# Side-chain replacements in a minibinder against RimI

The target is the Bacillaceae enzyme RimI, which acetylates ribosomal protein S18. The binding site is a mostly helical patch where nonpolar side chains lie among charged and polar ones.

Target sequence: MKKEVNEVQEINTSVLPFSIRELLAYAISVNKIDAEYELYKQLENRKLYGYKQNEKFIGCIGIELTEQQGCEIKQIAVSPFERGAGIGKRMINFIMLKHSLSLISAETDQDAVSFYKRIGFCVTSIGEKYPGVERFWCECLITEKVK

Starting 65-residue minibinder: QFELSEEEQIFYNKAKNEFEKASDKKQYQKVVQIALNIYLNDDDLSDEMYELLAELIKKYRKKFQ

Here is the predicted structure of the unmutated complex.
Amino acid sequence: MKKEVNEVQEINTSVLPFSIRELLAYAISVNKIDAEYELYKQLENRKLYGYKQNEKFIGCIGIELTEQQGCEIKQIAVSPFERGAGIGKRMINFIMLKHSLSLISAETDQDAVSFYKRIGFCVTSIGEKYPGVERFWCECLITEKVK
Amino acid sequence: QFELSEEEQIFYNKAKNEFEKASDKKQYQKVVQIALNIYLNDDDLSDEMYELLAELIKKYRKKFQ
Repeated sequence: MKKEVNEVQEINTSVLPFSIRELLAYAISVNKIDAEYELYKQLENRKLYGYKQNEKFIGCIGIELTEQQGCEIKQIAVSPFERGAGIGKRMINFIMLKHSLSLISAETDQDAVSFYKRIGFCVTSIGEKYPGVERFWCECLITEKVK
Repeated sequence: QFELSEEEQIFYNKAKNEFEKASDKKQYQKVVQIALNIYLNDDDLSDEMYELLAELIKKYRKKFQ
């Protein structure tokens, strides 16, 4: 199958696309998806992007822009059937360039920490929020700060 | 007619007052952020409470467009 363009596009429509809702359900409790999407619609520093392939979103990344050209990744998800194909890294590279970021950060869990390490984030444990639930702070300084 | 808990009624009234106090778009956006973050972090707040909060957001968004 040969398809046109895999594009990352901003999601800001009044109705949340169904494939984006499915992706967010990997990162957000289902009953809270609408409230989270409202933050993306209302706040100028909250951006939600979808990675589209064959007219369907197979990845999404939600961010909060911060001062000093920084951002925090609030949600990142890739369809299970498409994992391992570098889509997460492509979405991060897209937002890095789109927003001219000098710092990207994320808080994550044991399951996702290896993804961040593999793509070059520095990872620090921030302890257990609950017994057995370790959280990690991930940061990436953008090495292209020549400007 | 509403089946909001006492906690939910207090939260809603506080949110409503903060929206009324907002005098520009920046203040409005801060109220939205605070109110939704409270809802997102409190599992005791119902979907009905969110629907009422969403109507407040819609109302005040138009004021600051």

Binder helix 2 runs along the target from K32 to L43, and binder helix 3 adds a contact around target D34. All structures and effects here are computed, with outcomes taken from interface scores, not experiments. Replacements always refer to the binder. Each mutant is compared with the working design, the best so far, which is initially the starting sequence.

## 1. L36→S + D43→W

L36, in helix 2, rests against target E38 and L39, while loop residue D43 grazes target K32. Predicted affinity falls. No reliable complex emerges, possibly because serine removes nonpolar bulk from the middle of the interface, though the tryptophan may contribute.

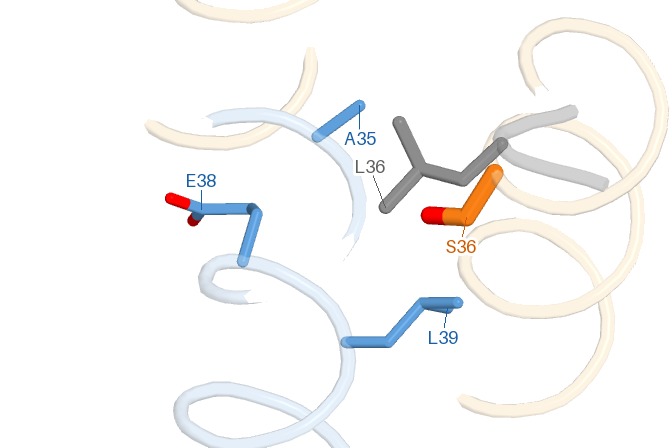
L36→S overlaid on the earlier complex, with the old side chain gray, the new one orange, and target A35, E38 and L39 blue. These views use one predicted model apiece and draw its polar contacts as dashes; a bond that most other predictions lack is treated as absent in the text.

## 2. V32→M + Y50→E

V32, in helix 2, touches target Q42. Y50, in helix 3, lies against target D34 and A35 and hydrogen-bonds to the D34 backbone. The mutant is predicted to bind more weakly, and its placement is uncertain. Putting a carboxylate in place of a ring beside an acidic residue could be costly, as could the longer methionine.

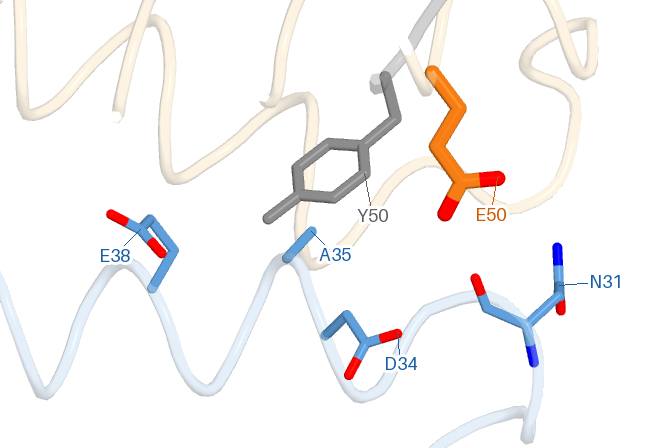
Y50→E overlaid on the earlier complex, near target N31, D34, A35 and E38.

## 3. L36→K + R61→H

L36 contacts target E38 and L39, and R61, in helix 3, just reaches target Q42. The predicted effect is negative, with no dependable binding geometry. Lysine might pair with target E38, but its charge probably suits target L39 poorly. The histidine's share is unknown.

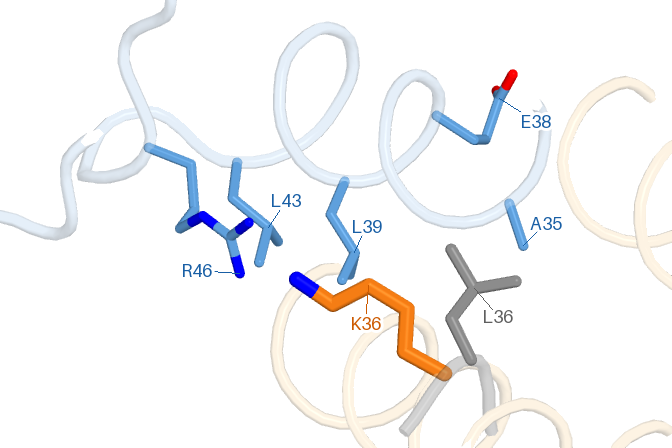
L36→K overlaid on the earlier complex, near target A35, E38, L39, L43 and R46.

## 4. L40→Q

L40, in helix 2, covers target K32, A35 and E36. The mutant is inferior by the score and cannot be placed with confidence. Glutamine is close to leucine in size, so its polarity is the likely problem.

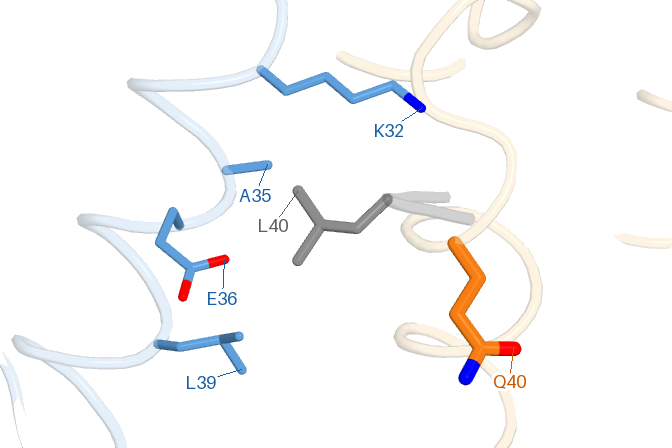
L40→Q overlaid on the earlier complex, near target K32, A35, E36 and L39.

## 5. L40→D + N41→D

L40 meets target K32, A35 and E36, while its neighbor N41 has no consistent partner. Predicted affinity falls, and the new contacts are unresolved. Lost nonpolar surface and added negative charge near target E36 are both plausible causes.

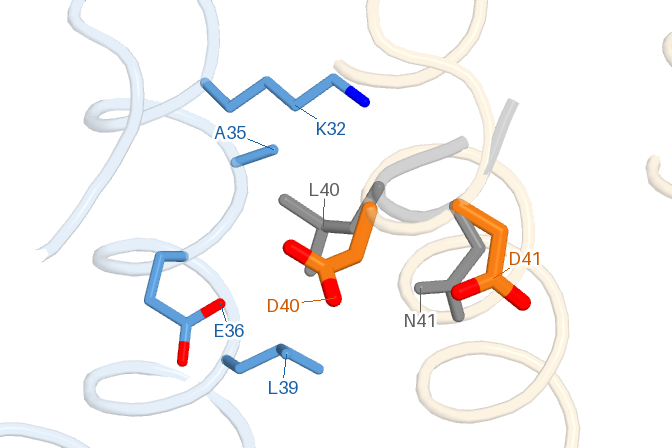
L40→D + N41→D overlaid on the earlier complex, near target K32, A35, E36 and L39.

## 6. E18→G + A54→L

Neither E18, in helix 1, nor A54, in helix 3, keeps contact with the target. Predicted affinity rises, and both replacements enter the working design. L54 now leans on target E38, while G18 still has no partner. Leucine probably extends the interface by reaching the glutamate's methylene groups, although no mutant separates the two replacements.

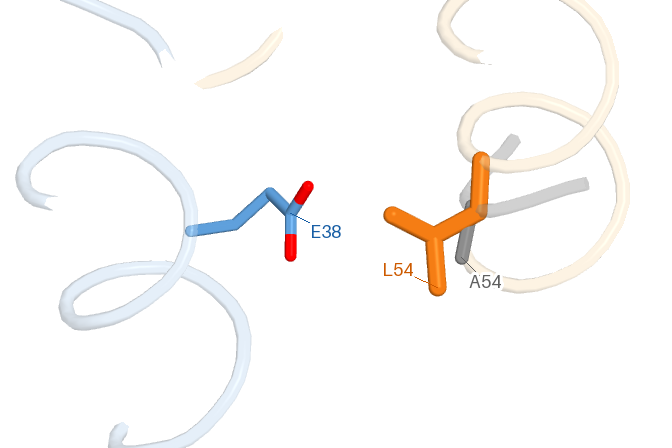
A54→L beside target E38.

## 7. Y28→W

Y28, in helix 2, hydrogen-bonds to target Q42. The mutant is predicted to bind more tightly and becomes the working design. W28 lies against that same glutamine without the hydrogen bond, suggesting that broad ring contact is worth more here than the hydroxyl.

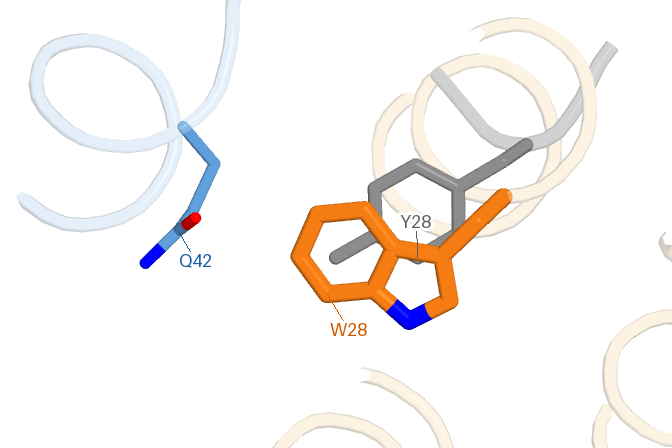
Y28→W beside target Q42.

## 8. L40→I + D44→S

L40 sits against target K32, A35 and E36, and loop residue D44 makes no lasting contact. The predicted effect is positive, so both replacements carry forward. I40 touches target A35 and E36, and S44 stays free. Isoleucine may fit better while remaining nonpolar, or losing a negative charge may help near this acidic site.

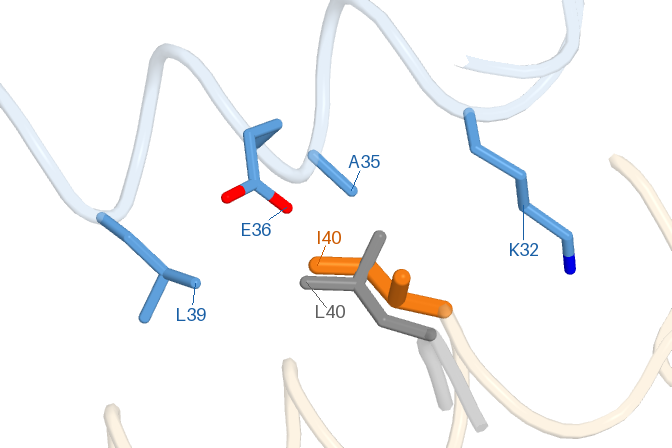
L40→I with target K32, A35, E36 and L39.

## 9. Q1→N + Q33→K

The terminal Q1 has no regular partner. Q33, in helix 2, touches target L43 and hydrogen-bonds to target E64. Predicted affinity is essentially unchanged, and the working design stands. K33 keeps the leucine contact and forms a salt bridge with target E64, while binder I40 gains contact with target L39. The cost of stripping water from the charges may offset their attraction.

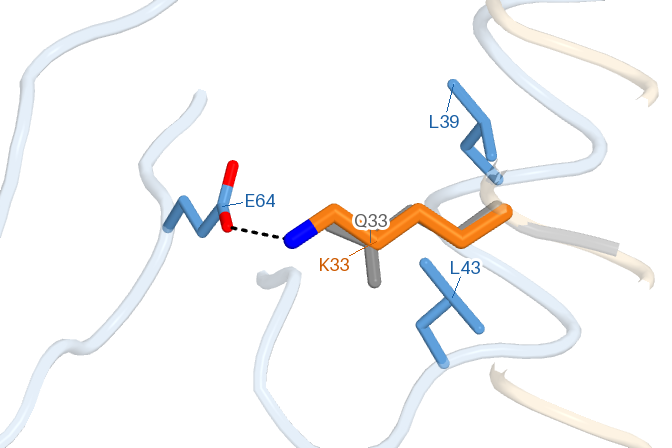
Q33→K with target L39, L43 and E64.

## 10. Q29→S

Q29, in helix 2, hydrogen-bonds to the backbone of target Q42 and rests on target L43. The mutant is predicted to bind more weakly. S29 loses the hydrogen bond and only brushes the leucine, so it appears too short to span the gap.

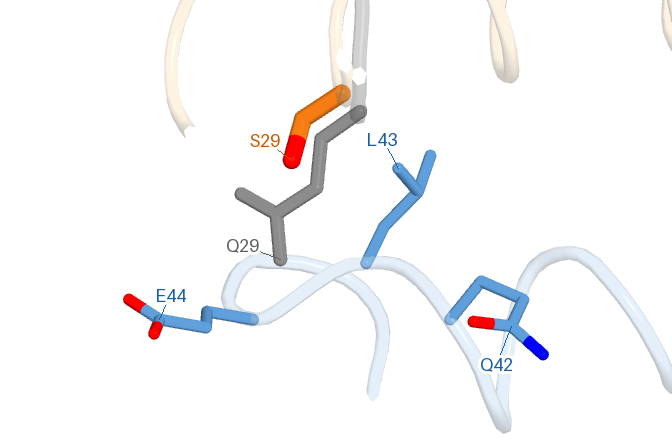
Q29→S with target Q42, L43 and E44.

## 11. L36→A

L36 lies against target E38 and L39. Predicted affinity falls sharply. The binder is modelled in a different arrangement, with A36 against target F94 and L97. This single replacement suggests that leucine's bulk anchors helix 2 at the original site.

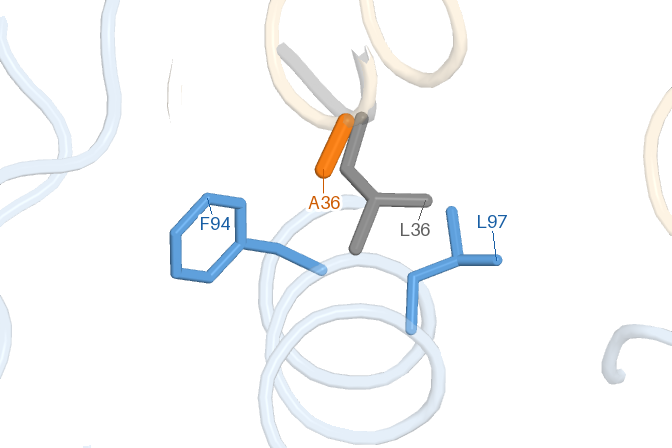
L36→A near target F94 and L97, with the old binder overlaid on the new arrangement.

## 12. Q29→N

Q29 bonds to the backbone of target Q42 and contacts target L43. By the score, the mutant is far inferior. N29 keeps the leucine contact but loses the hydrogen bond, and binder K25 gains a salt bridge with target E44. The shorter amide probably cannot reach the backbone, though the contacts do not explain why it fares worse than serine.

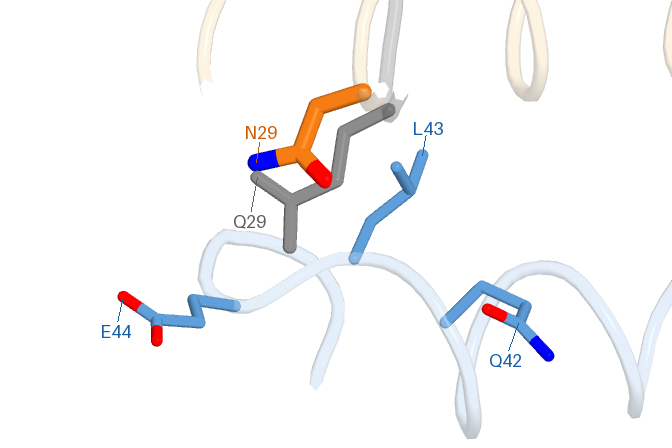
Q29→N with target Q42, L43 and E44.

## 13. I40→F + L54→T

I40 touches target A35 and E36, and L54 touches target E38. The predicted effect is strongly negative, and no trustworthy complex results. Phenylalanine may crowd the target helix, while threonine may fall short of the glutamate. Either or both could be responsible.

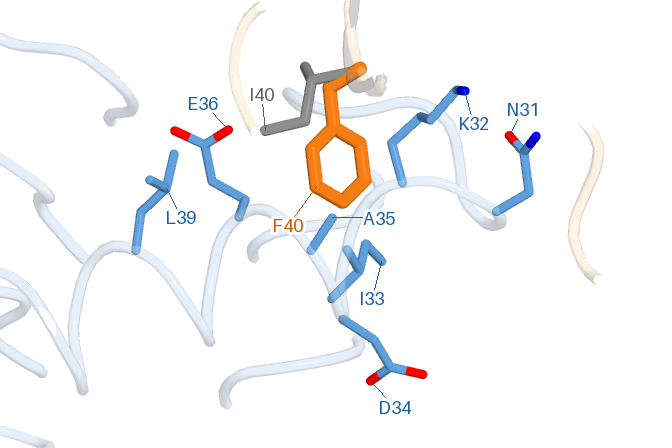
I40→F overlaid on the earlier complex, near target N31 through E36 and L39.

## 14. V32→T + L36→Q

V32 meets target Q42, and L36, a helical turn away, meets target E38 and L39. The mutant is predicted to bind much more weakly. Its placement is unsettled. Both replacements add polarity with little change in size, suggesting that this face of helix 2 needs to stay nonpolar.

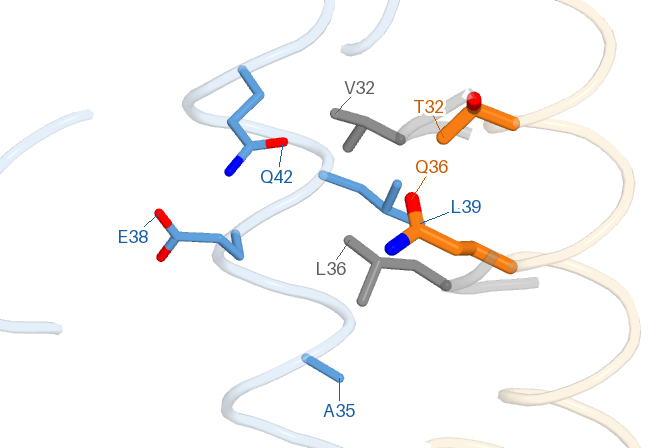
V32→T + L36→Q with target A35, E38, L39 and Q42.

## 15. Q29→E

Q29 supplies the hydrogen bond to the target Q42 backbone and lies on target L43. The score is about level, so glutamine stays. E29 keeps the leucine contact, loses the bond and approaches the like charge of target E44. Elsewhere, binder V32 reaches target L43, binder I57 touches target Q42, and binder R61 hydrogen-bonds to that glutamine. These gains and the preserved side-chain length may balance the losses.

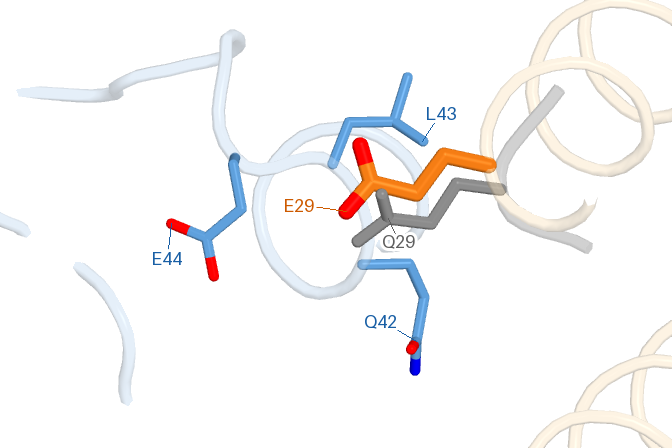
Q29→E with target Q42, L43 and E44.

## 16. L36→V + D42→Q

L36 contacts target E38 and L39, and the backbone of loop residue D42 hydrogen-bonds to target K32. Predicted affinity falls. V36 touches target A35 and L39 but not E38, and binder Q42 only skims target K32. Binder Y50 also loses its bond and its packing with target D34. The shorter valine may shift the helix, or the altered loop may loosen this end of the interface.

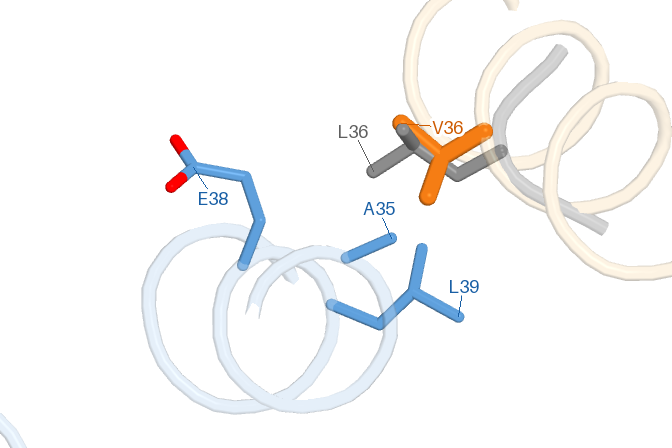
L36→V with target A35, E38 and L39.

## 17. Y39→T + I57→V

Y39, in helix 2, covers target K32 and A35, and its backbone hydrogen-bonds to that lysine. I57, in helix 3, makes marginal contact with target E38. The mutant is far inferior by the score and has no reliable placement. Losing the aromatic ring seems the likelier cause, but neither replacement is tested alone.

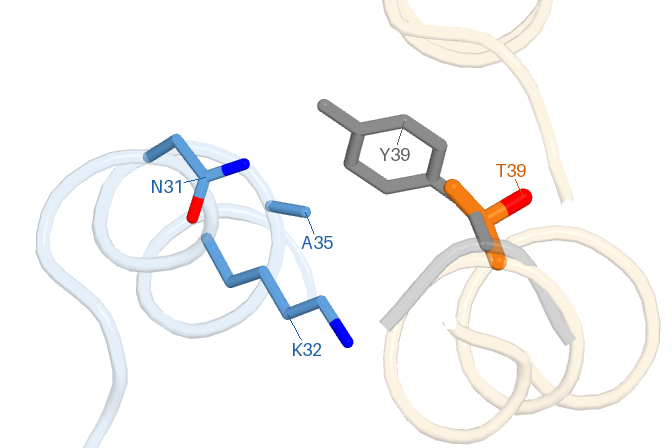
Y39→T with target N31, K32 and A35.

## The resulting design

The best design is mutant 8: QFELSEEEQIFYNKAKNGFEKASDKKQWQKVVQIALNIYINDDSLSDEMYELLLELIKKYRKKFQ

It carries E18→G + Y28→W + L40→I + D44→S + A54→L and is predicted to bind much more tightly than the start, through a confidently modelled interface.

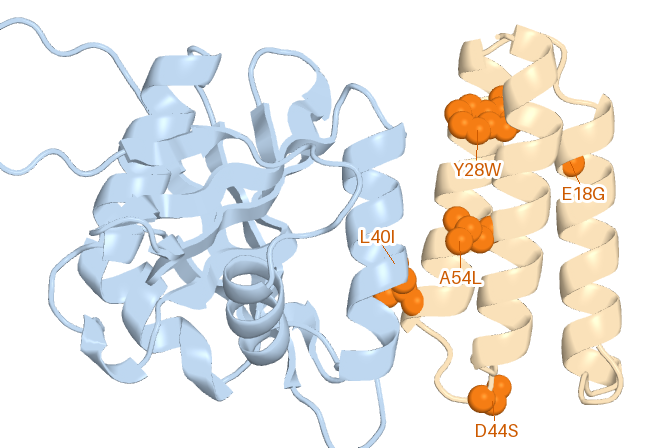
The final complex, with the target pale blue, the binder pale orange and side chains that differ from the start as orange spheres.

## What RimI wants from a binder

The predictions favor a nonpolar stripe along binder helix 2: V32 against target Q42, L36 against target E38 and L39, and a medium-sized aliphatic residue such as I40 over target A35 and E36. Every mutant that replaces L36 loses predicted affinity.

Aromatic residues flank this stripe, with binder W28 on target Q42, binder Y39 on target K32 and A35, and binder Y50 on target D34 and A35. Of these, only position 28 is tested alone. Binder L54 appears to add useful reach from helix 3 to target E38.

At the polar edges, the predictions favor a side chain of glutamine's length at binder position 29 and accept glutamine or lysine at position 33, facing target E64. The backbone bond from binder D42 to target K32 may also be worth keeping. They argue against shortening residue 29 or 36 and against polar or charged groups in the stripe. On the less certain evidence of paired replacements, they also disfavor a bulky ring at position 40 and the loss of binder Y39 or Y50.